Mutating a minibinder against a tegument protein

Target, a tegument protein or one domain of it: MTEIEKLDAMLTELHVNHDLHRRFPEMDKDFSDKDWGWQVTVNDKNFGGNWDAICGYGSYGFKQGLLEVMGNIRDDNGVEGWLTAEQVVEIARKAGQQT

Starting binder: MKLREKEAKKIREKIDEVIEKKIKKFPGVAPRILVDLVLKLIIKKHKEHVAEEPPDLDEDSPEYEAYIEAEVEYWLKELDVILEEAEKAVEESQ

A model of the two together, with the target as the first chain:
Amino acid sequence: MTEIEKLDAMLTELHVNHDLHRRFPEMDKDFSDKDWGWQVTVNDKNFGGNWDAICGYGSYGFKQGLLEVMGNIRDDNGVEGWLTAEQVVEIARKAGQQT
Amino acid sequence: MKLREKEAKKIREKIDEVIEKKIKKFPGVAPRILVDLVLKLIIKKHKEHVAEEPPDLDEDSPEYEAYIEAEVEYWLKELDVILEEAEKAVEESQ
Repeated sequence: MTEIEKLDAMLTELHVNHDLHRRFPEMDKDFSDKDWGWQVTVNDKNFGGNWDAICGYGSYGFKQGLLEVMGNIRDDNGVEGWLTAEQVVEIARKAGQQT
Repeated sequence: MKLREKEAKKIREKIDEVIEKKIKKFPGVAPRILVDLVLKLIIKKHKEHVAEEPPDLDEDSPEYEAYIEAEVEYWLKELDVILEEAEKAVEESQ
């Protein structure tokens, strides 16, 4: 089970409003043949607000199969990478406690 | 529209070059921010452009060659415009 699949499963178990989908599925191969990978988007005020996690070409930790998050899960809406699914959930849980 | 591999490779190389150079220009900005903006703009422009499909052309004709050359030139120019727009958006968010 990949880290993005683990995150999807954990968020489902926690009843967090989220979605798992391919990044840029509409990108024509004539323009790019990179593996843009997967994205989980989260919209849940009780669990870090609006944020996402990705694992694909160009994301921090992609070569290690680790996750990169962005959005309200971070104080500055910035980016943090090289995360396991467990680390992502813990960060989001702490962010939800502060709102 | 389907490009030949030769033309597609030229466009892919331009996109890769543009992304790599601009990531280096903004070292304090995570690469995904610029990449996401550029890719979203490319996808949007491609959808708009594909809706203007030309009449069928004989692939052996000089008209087909002229059309393919114009398409490549269009995208090479449009990629520069898209990149400038993405850069501007990043600069304005900082």

All structures and binding effects described here were predicted by a model, and experiments might show something different.

Mutant 1. I11W and R32Y, made together in the starting design, caused a large fall in predicted affinity. The starting design therefore stayed as the reference, the best design so far, on which each new mutant was built. In it, binder I11 in helix 1 rested against target F31. Binder R32 in helix 2 formed salt bridges with target D52 and E68 and lay against target I54, M70 and V79. Tyrosine cannot supply arginine's positive charge, and tryptophan needs much more room than isoleucine. Either change could have been damaging, but the mutant could not be placed reliably on the target, so its contacts were unknown.

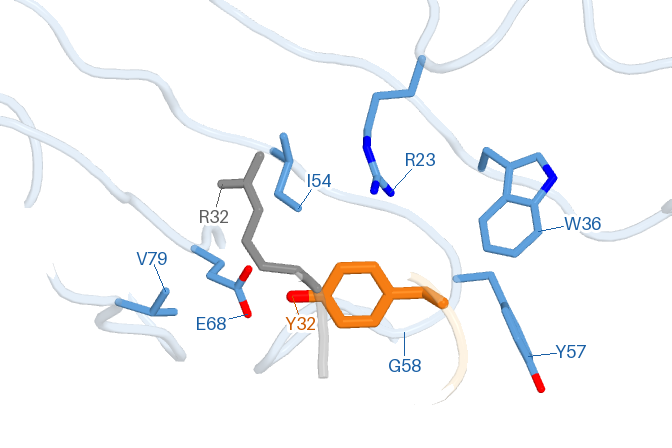
R32Y, with the mutant laid onto the reference pose, near target I54, E68 and V79; the old side chain is gray, the new one orange and the target's residues blue. These views use one predicted model apiece and draw its polar contacts as dashes; a bond that most other predictions lack is treated as absent in the text.

Mutant 2. A8G with I15V was predicted to impair binding severely, and the pair was dropped. Both positions lie in helix 1, where binder A8 had touched target D30 and binder I15 had touched target F31. Each mutation removes a carbon from a contacting side chain, and glycine also tends to destabilize helices. Thinner packing or a looser helix might account for the loss, although no dependable model of the complex emerged.

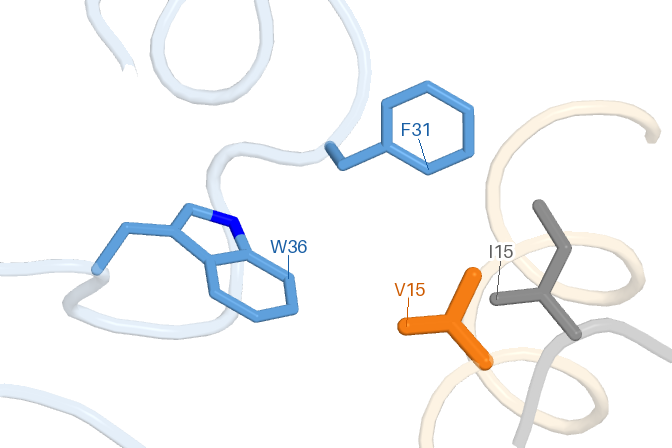
I15V beside target F31 and W36.

Mutant 3. With R12N and R32Q, predicted affinity decreased sharply, and the reference was unchanged. Binder R12 in helix 1 had hydrogen-bonded to the backbone of target K29 and leaned on target D30 and F31. Asparagine and glutamine can form hydrogen bonds, but they are shorter than arginine and uncharged, so Q32 could not replace the salt bridges to target D52 and E68. The binding mode was uncertain, and the two effects could not be separated.

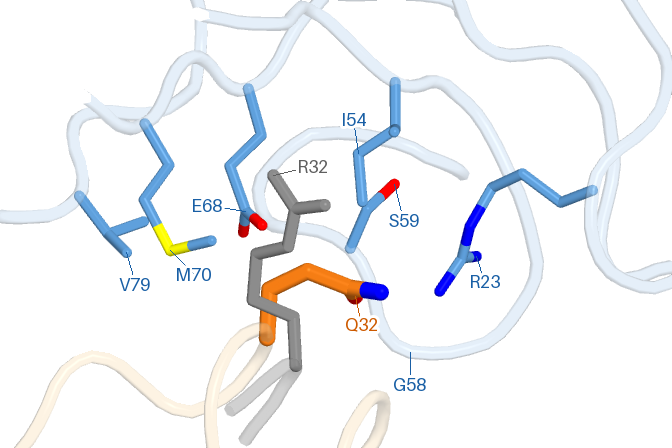
R32Q, with the mutant laid onto the reference pose, near target I54, E68, M70 and V79.

Mutant 4. L39M left predicted affinity about the same and was not adopted. Binder L39 in helix 2 sat against a hydrophobic patch made of target F24, M27 and W36, and methionine reached the same residues. Small gains and losses occurred nearby: binder I19 met target W36, for instance, while binder I42 left target F31. The patch appeared to accept either of these similarly sized nonpolar side chains.

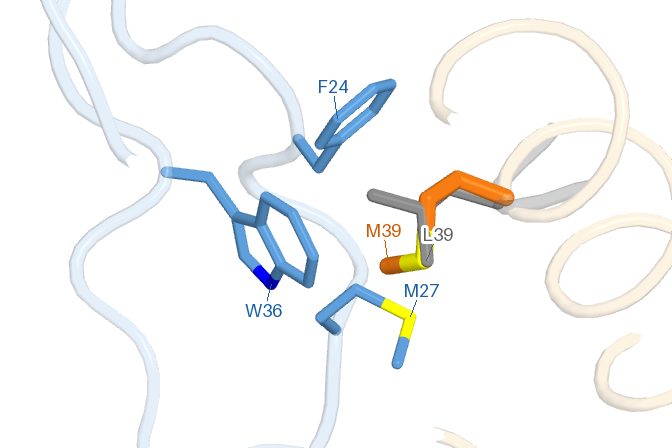
L39M with target F24, M27 and W36.

Mutant 5. Predicted affinity fell steeply for R32K combined with H46P, and neither was kept. Lysine retains the charge that binder R32 offered target D52 and E68, but lacks the flat guanidinium group that can donate hydrogen bonds in several directions. Binder H46 had contacted target D28 and F31 from within helix 2, which a proline would be expected to disrupt. With that second mutation present and no trustworthy pose, the mutant did not show whether lysine alone could serve at position 32.

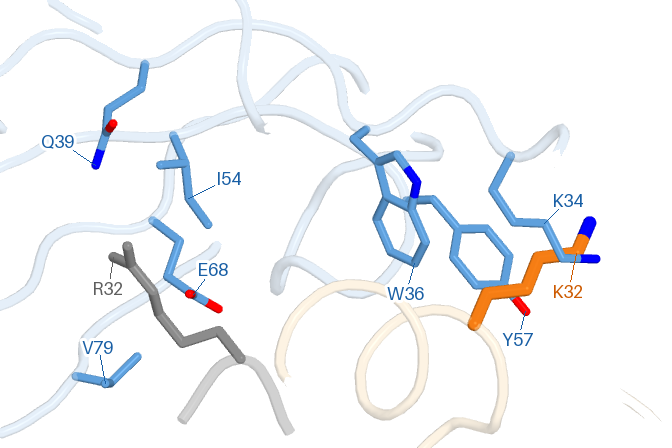
R32K, with the mutant laid onto the reference pose, near target I54, E68 and V79.

Mutant 6. K2T alone produced a large decrease in predicted affinity and was discarded. Binder K2, in the N-terminal loop, only grazed target D30, and the model found no convincing placement for the threonine mutant. Losing a positive charge near an aspartate may have mattered, but so marginal a contact did not explain so large an effect.

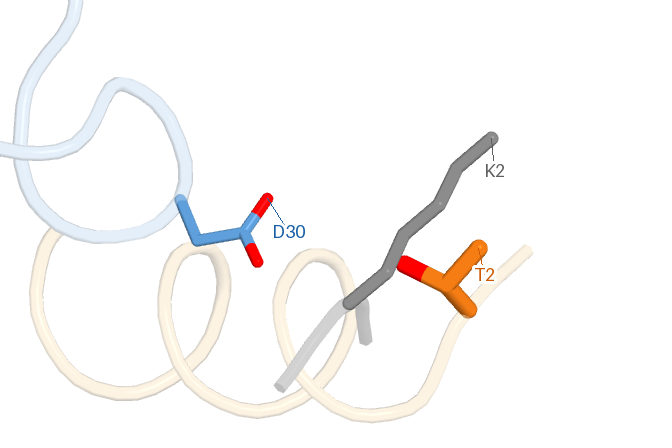
K2T, with the mutant laid onto the reference pose, near target D30.

Mutant 7. I15R was predicted to impair binding, so isoleucine stayed. The arginine gave up the contact of binder I15 with target F31, instead forming a salt bridge with target D33 and lying against target W36. Meanwhile binder A8 lost target D30, I11 lost target F31, and R12 lost its hydrogen bond to target K29. Binder D16 also came close to the like charge of target D33. The new salt bridge apparently did not make up for the weakened hold of helix 1 around target F31.

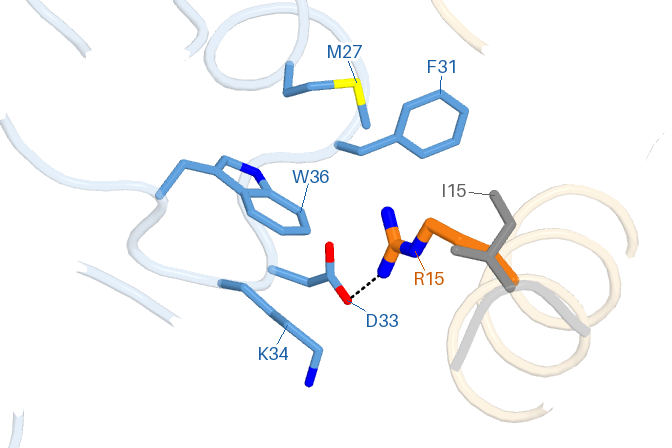
I15R among target F31, D33 and W36.

Mutant 8. E20R lowered predicted affinity greatly and was not carried forward. Binder E20 in helix 1 made only glancing contact with target Y57, and the mutant had no reliable pose. Reversing a charge can disturb a helix or its electrostatic surroundings, but the contacts offered no clear explanation.

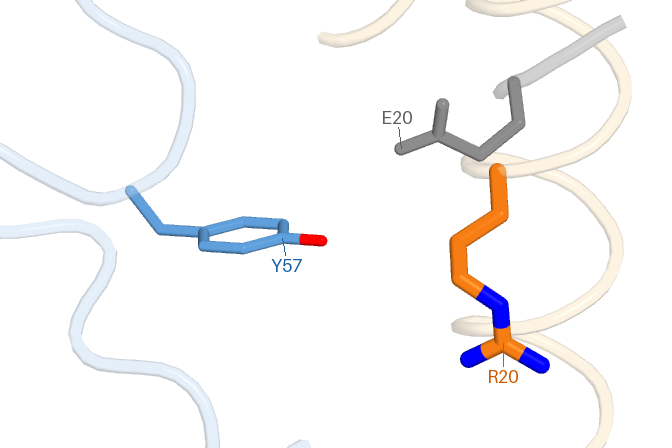
E20R beside target Y57.

Mutant 9. A30V together with D36N brought a large fall in predicted affinity, leaving the reference as it was. Binder A30, in the loop before helix 2, fitted against target Y60 and V79, where a branched valine might be crowded. Binder D36 in helix 2 touched target F24 and formed a salt bridge with target R23; asparagine has nearly the same shape but no charge. Both explanations remained conjecture, since the mutant's position on the target was unresolved.

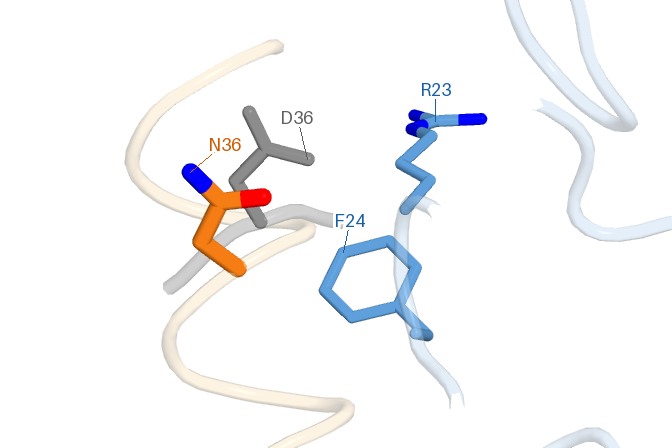
D36N beside target R23 and F24.

Mutant 10. V50L increased predicted affinity, and this mutant became the reference. Neither valine nor leucine at this position in binder helix 2 touched the target consistently, so direct contacts did not account for the gain. Leucine favors helices more than the β-branched valine does, and it may have steadied this part of the binder.

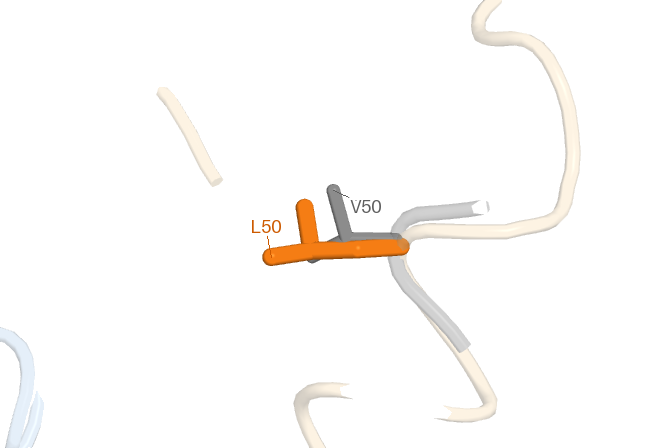
V50L, with no target residue close enough to be drawn.

Mutant 11. K2T, now made in the reference carrying L50, was again predicted to impair binding severely and was set aside. As before, binder K2 only brushed target D30, and the mutant could not be positioned with confidence. The result thus held in both backgrounds, though its cause remained unclear.

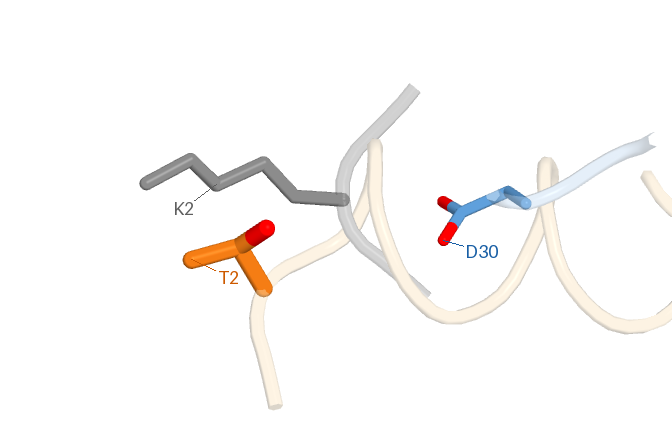
K2T in the L50 background, with the mutant laid onto the reference pose, near target D30.

Mutant 12. For W75I, predicted affinity dropped a long way, and tryptophan was retained. Binder W75 reached from helix 3 to target F31, whereas the smaller isoleucine made no lasting contact with the target. The binder shifted, and L3 and R12 lost their hydrogen bonds to target D30 and K29. New contacts, including binder K24 with target Y60 and binder V29 with target M70, did not compensate. The large aromatic ring probably helped to hold target F31 and may also have supported the binder's fold.

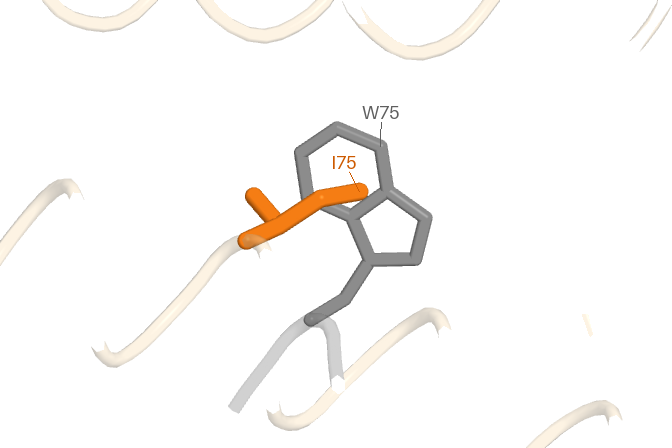
W75I, with the old binder laid onto the new pose and no target residue close enough to be drawn.

Mutant 13. I11V decreased predicted affinity and was not kept. Valine in binder helix 1 still touched target F31, as isoleucine had, but with one carbon fewer it presumably covered the ring less fully. A contact can persist while its fit deteriorates.

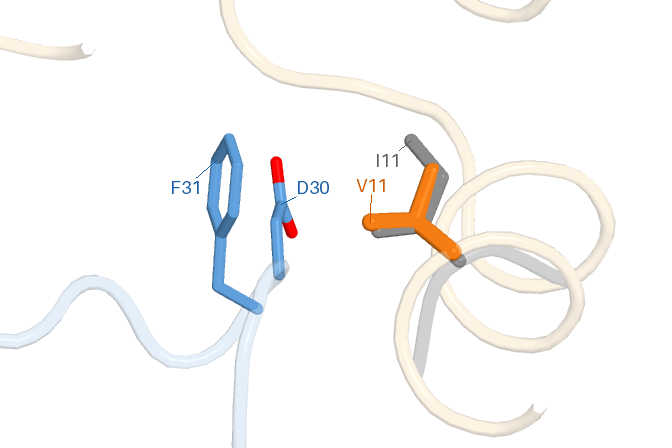
I11V near target D30 and F31.

Mutant 14. Predicted affinity fell when L3F and I15F were combined, and the reference stood. In the N-terminal loop, binder F3 still lay against target D30 but lacked the backbone hydrogen bond that L3 had made to it. Binder F15 met target S32 and W36 in place of F31. The salt bridges from binder R12 to target D33 and from binder K47 to target E26 also disappeared. As with I15R, a larger residue at position 15 no longer met target F31, although here L3F may have shared the blame.

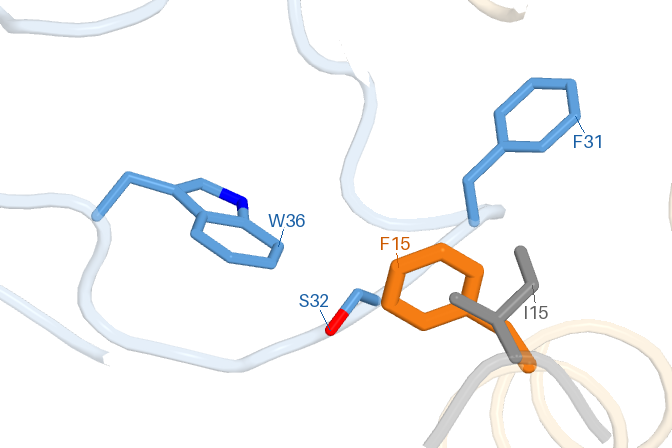
I15F among target F31, S32 and W36.

Mutant 15. A8I was predicted to impair binding greatly, and alanine remained. Despite its greater size, isoleucine hardly touched target D30, against which binder A8 had nestled. Binder L3 lost its backbone hydrogen bond to target D30, and binder R12 lost both its contact with that residue and its salt bridge to target D33. The branched side chain may have kept the start of helix 1 from sitting close to this target loop.

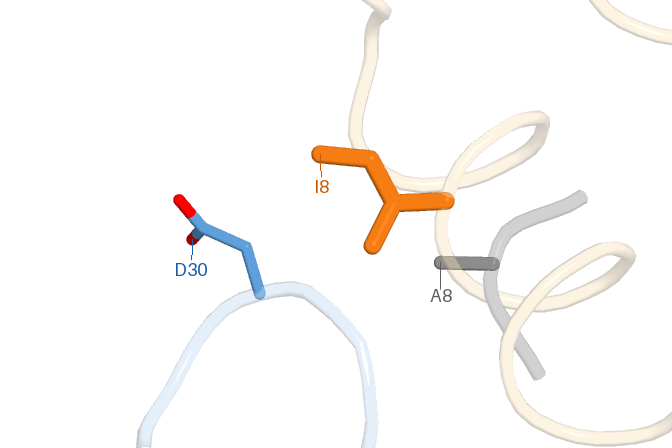
A8I beside target D30.

Mutant 16. With M1G, predicted affinity rose, and the mutant became the new reference, carrying G1 and L50. Binder M1 had been at the very edge of target D30, and glycine made similarly faint contact with target D28 and D30. The gains came elsewhere: the backbone of binder K2 hydrogen-bonded to target D30, binder I33 met target M70, and binder K47 lay against target E26. A smaller, more flexible terminus may have let the neighboring backbone settle against the target.

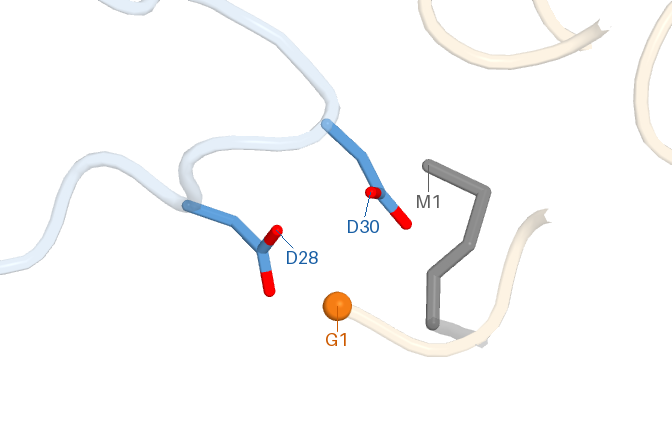
M1G, with the old binder laid onto the new pose, near target D28 and D30.

Mutant 17. R12I and A51Y together were predicted to improve binding, and both were kept. Binder R12 had run along target D30 to D33, with a hydrogen bond to the K29 backbone and a salt bridge to D33. Isoleucine gave up those polar bonds and lay against target F31, D33 and K34. In helix 2, binder A51 had made no consistent contact, whereas tyrosine rested on target E26 and made a backbone hydrogen bond with target K29. Binder L3 and A8 left target D30 for F31, and binder I15 met target W36, although binder E5 came near the like charge of target D33. More nonpolar cover for target F31 and a new hold on target K29 plausibly outweighed the losses, but neither mutation was tested alone.

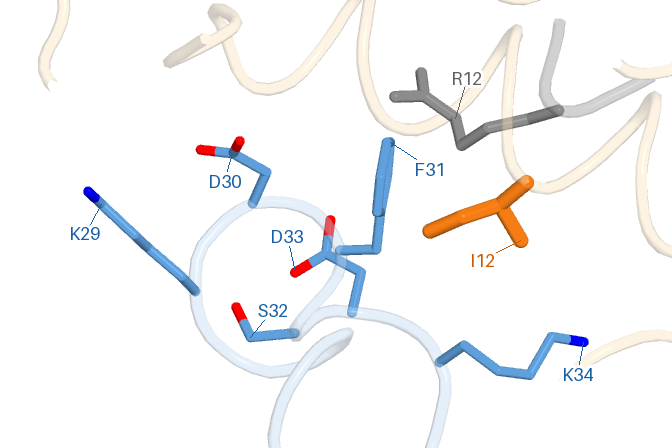
R12I alongside target K29, D30, F31, S32, D33 and K34.

Mutant 17 was the best design overall. It carried M1G, R12I, V50L and A51Y, its interface was modelled with confidence, and its predicted affinity was far higher than that of the starting design.

Final binder: GKLREKEAKKIIEKIDEVIEKKIKKFPGVAPRILVDLVLKLIIKKHKEHLYEEPPDLDEDSPEYEAYIEAEVEYWLKELDVILEEAEKAVEESQ

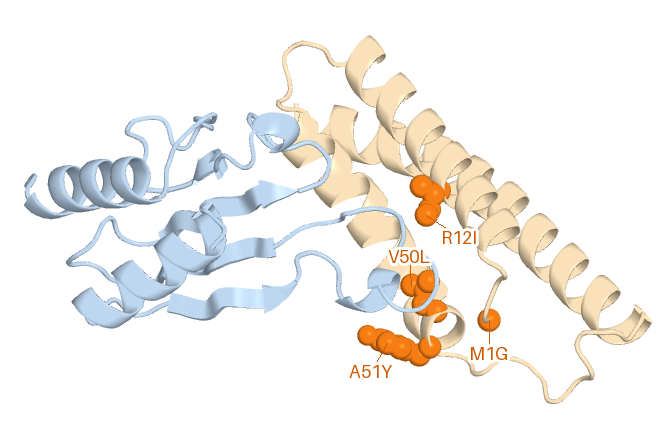
The whole final complex, with the target pale blue, the binder pale orange and the side chains that differ from the start as orange spheres.

The predictions favored, first, a close nonpolar enclosure for target F31, formed in the final binder by L3, A8, I11, I12, L50 and W75. Single mutants supported isoleucine over valine at 11, tryptophan over isoleucine at 75, and a small alanine over isoleucine at 8. The adjoining patch of target F24, M27 and W36 was covered by binder I15, V35, L39 and I43. Isoleucine fared best at 15, while leucine and methionine served about equally at 39.

The favored designs also matched the target's charges, with binder R32 at target D52 and E68, binder D36 at target R23, and binder D16 at target K34. Every mutant that replaced R32 or D36 lost much predicted affinity, but each carried a second mutation, so the need for these residues was suggested and not isolated. Next to R32, binder A30 and P31 supplied compact side chains against target Y60. At the edges, the predictions favored a glycine at 1, a helix-forming leucine at 50, and Y51 near target E26 and K29 in combination with I12.

The changes to avoid, by these predictions, were smaller side chains at 11 or 75, extra bulk at 8, and a salt bridge at 15 gained at the cost of packing. K2T and E20R were also strongly disfavored, so even binder residues with little target contact could not be assumed free to change.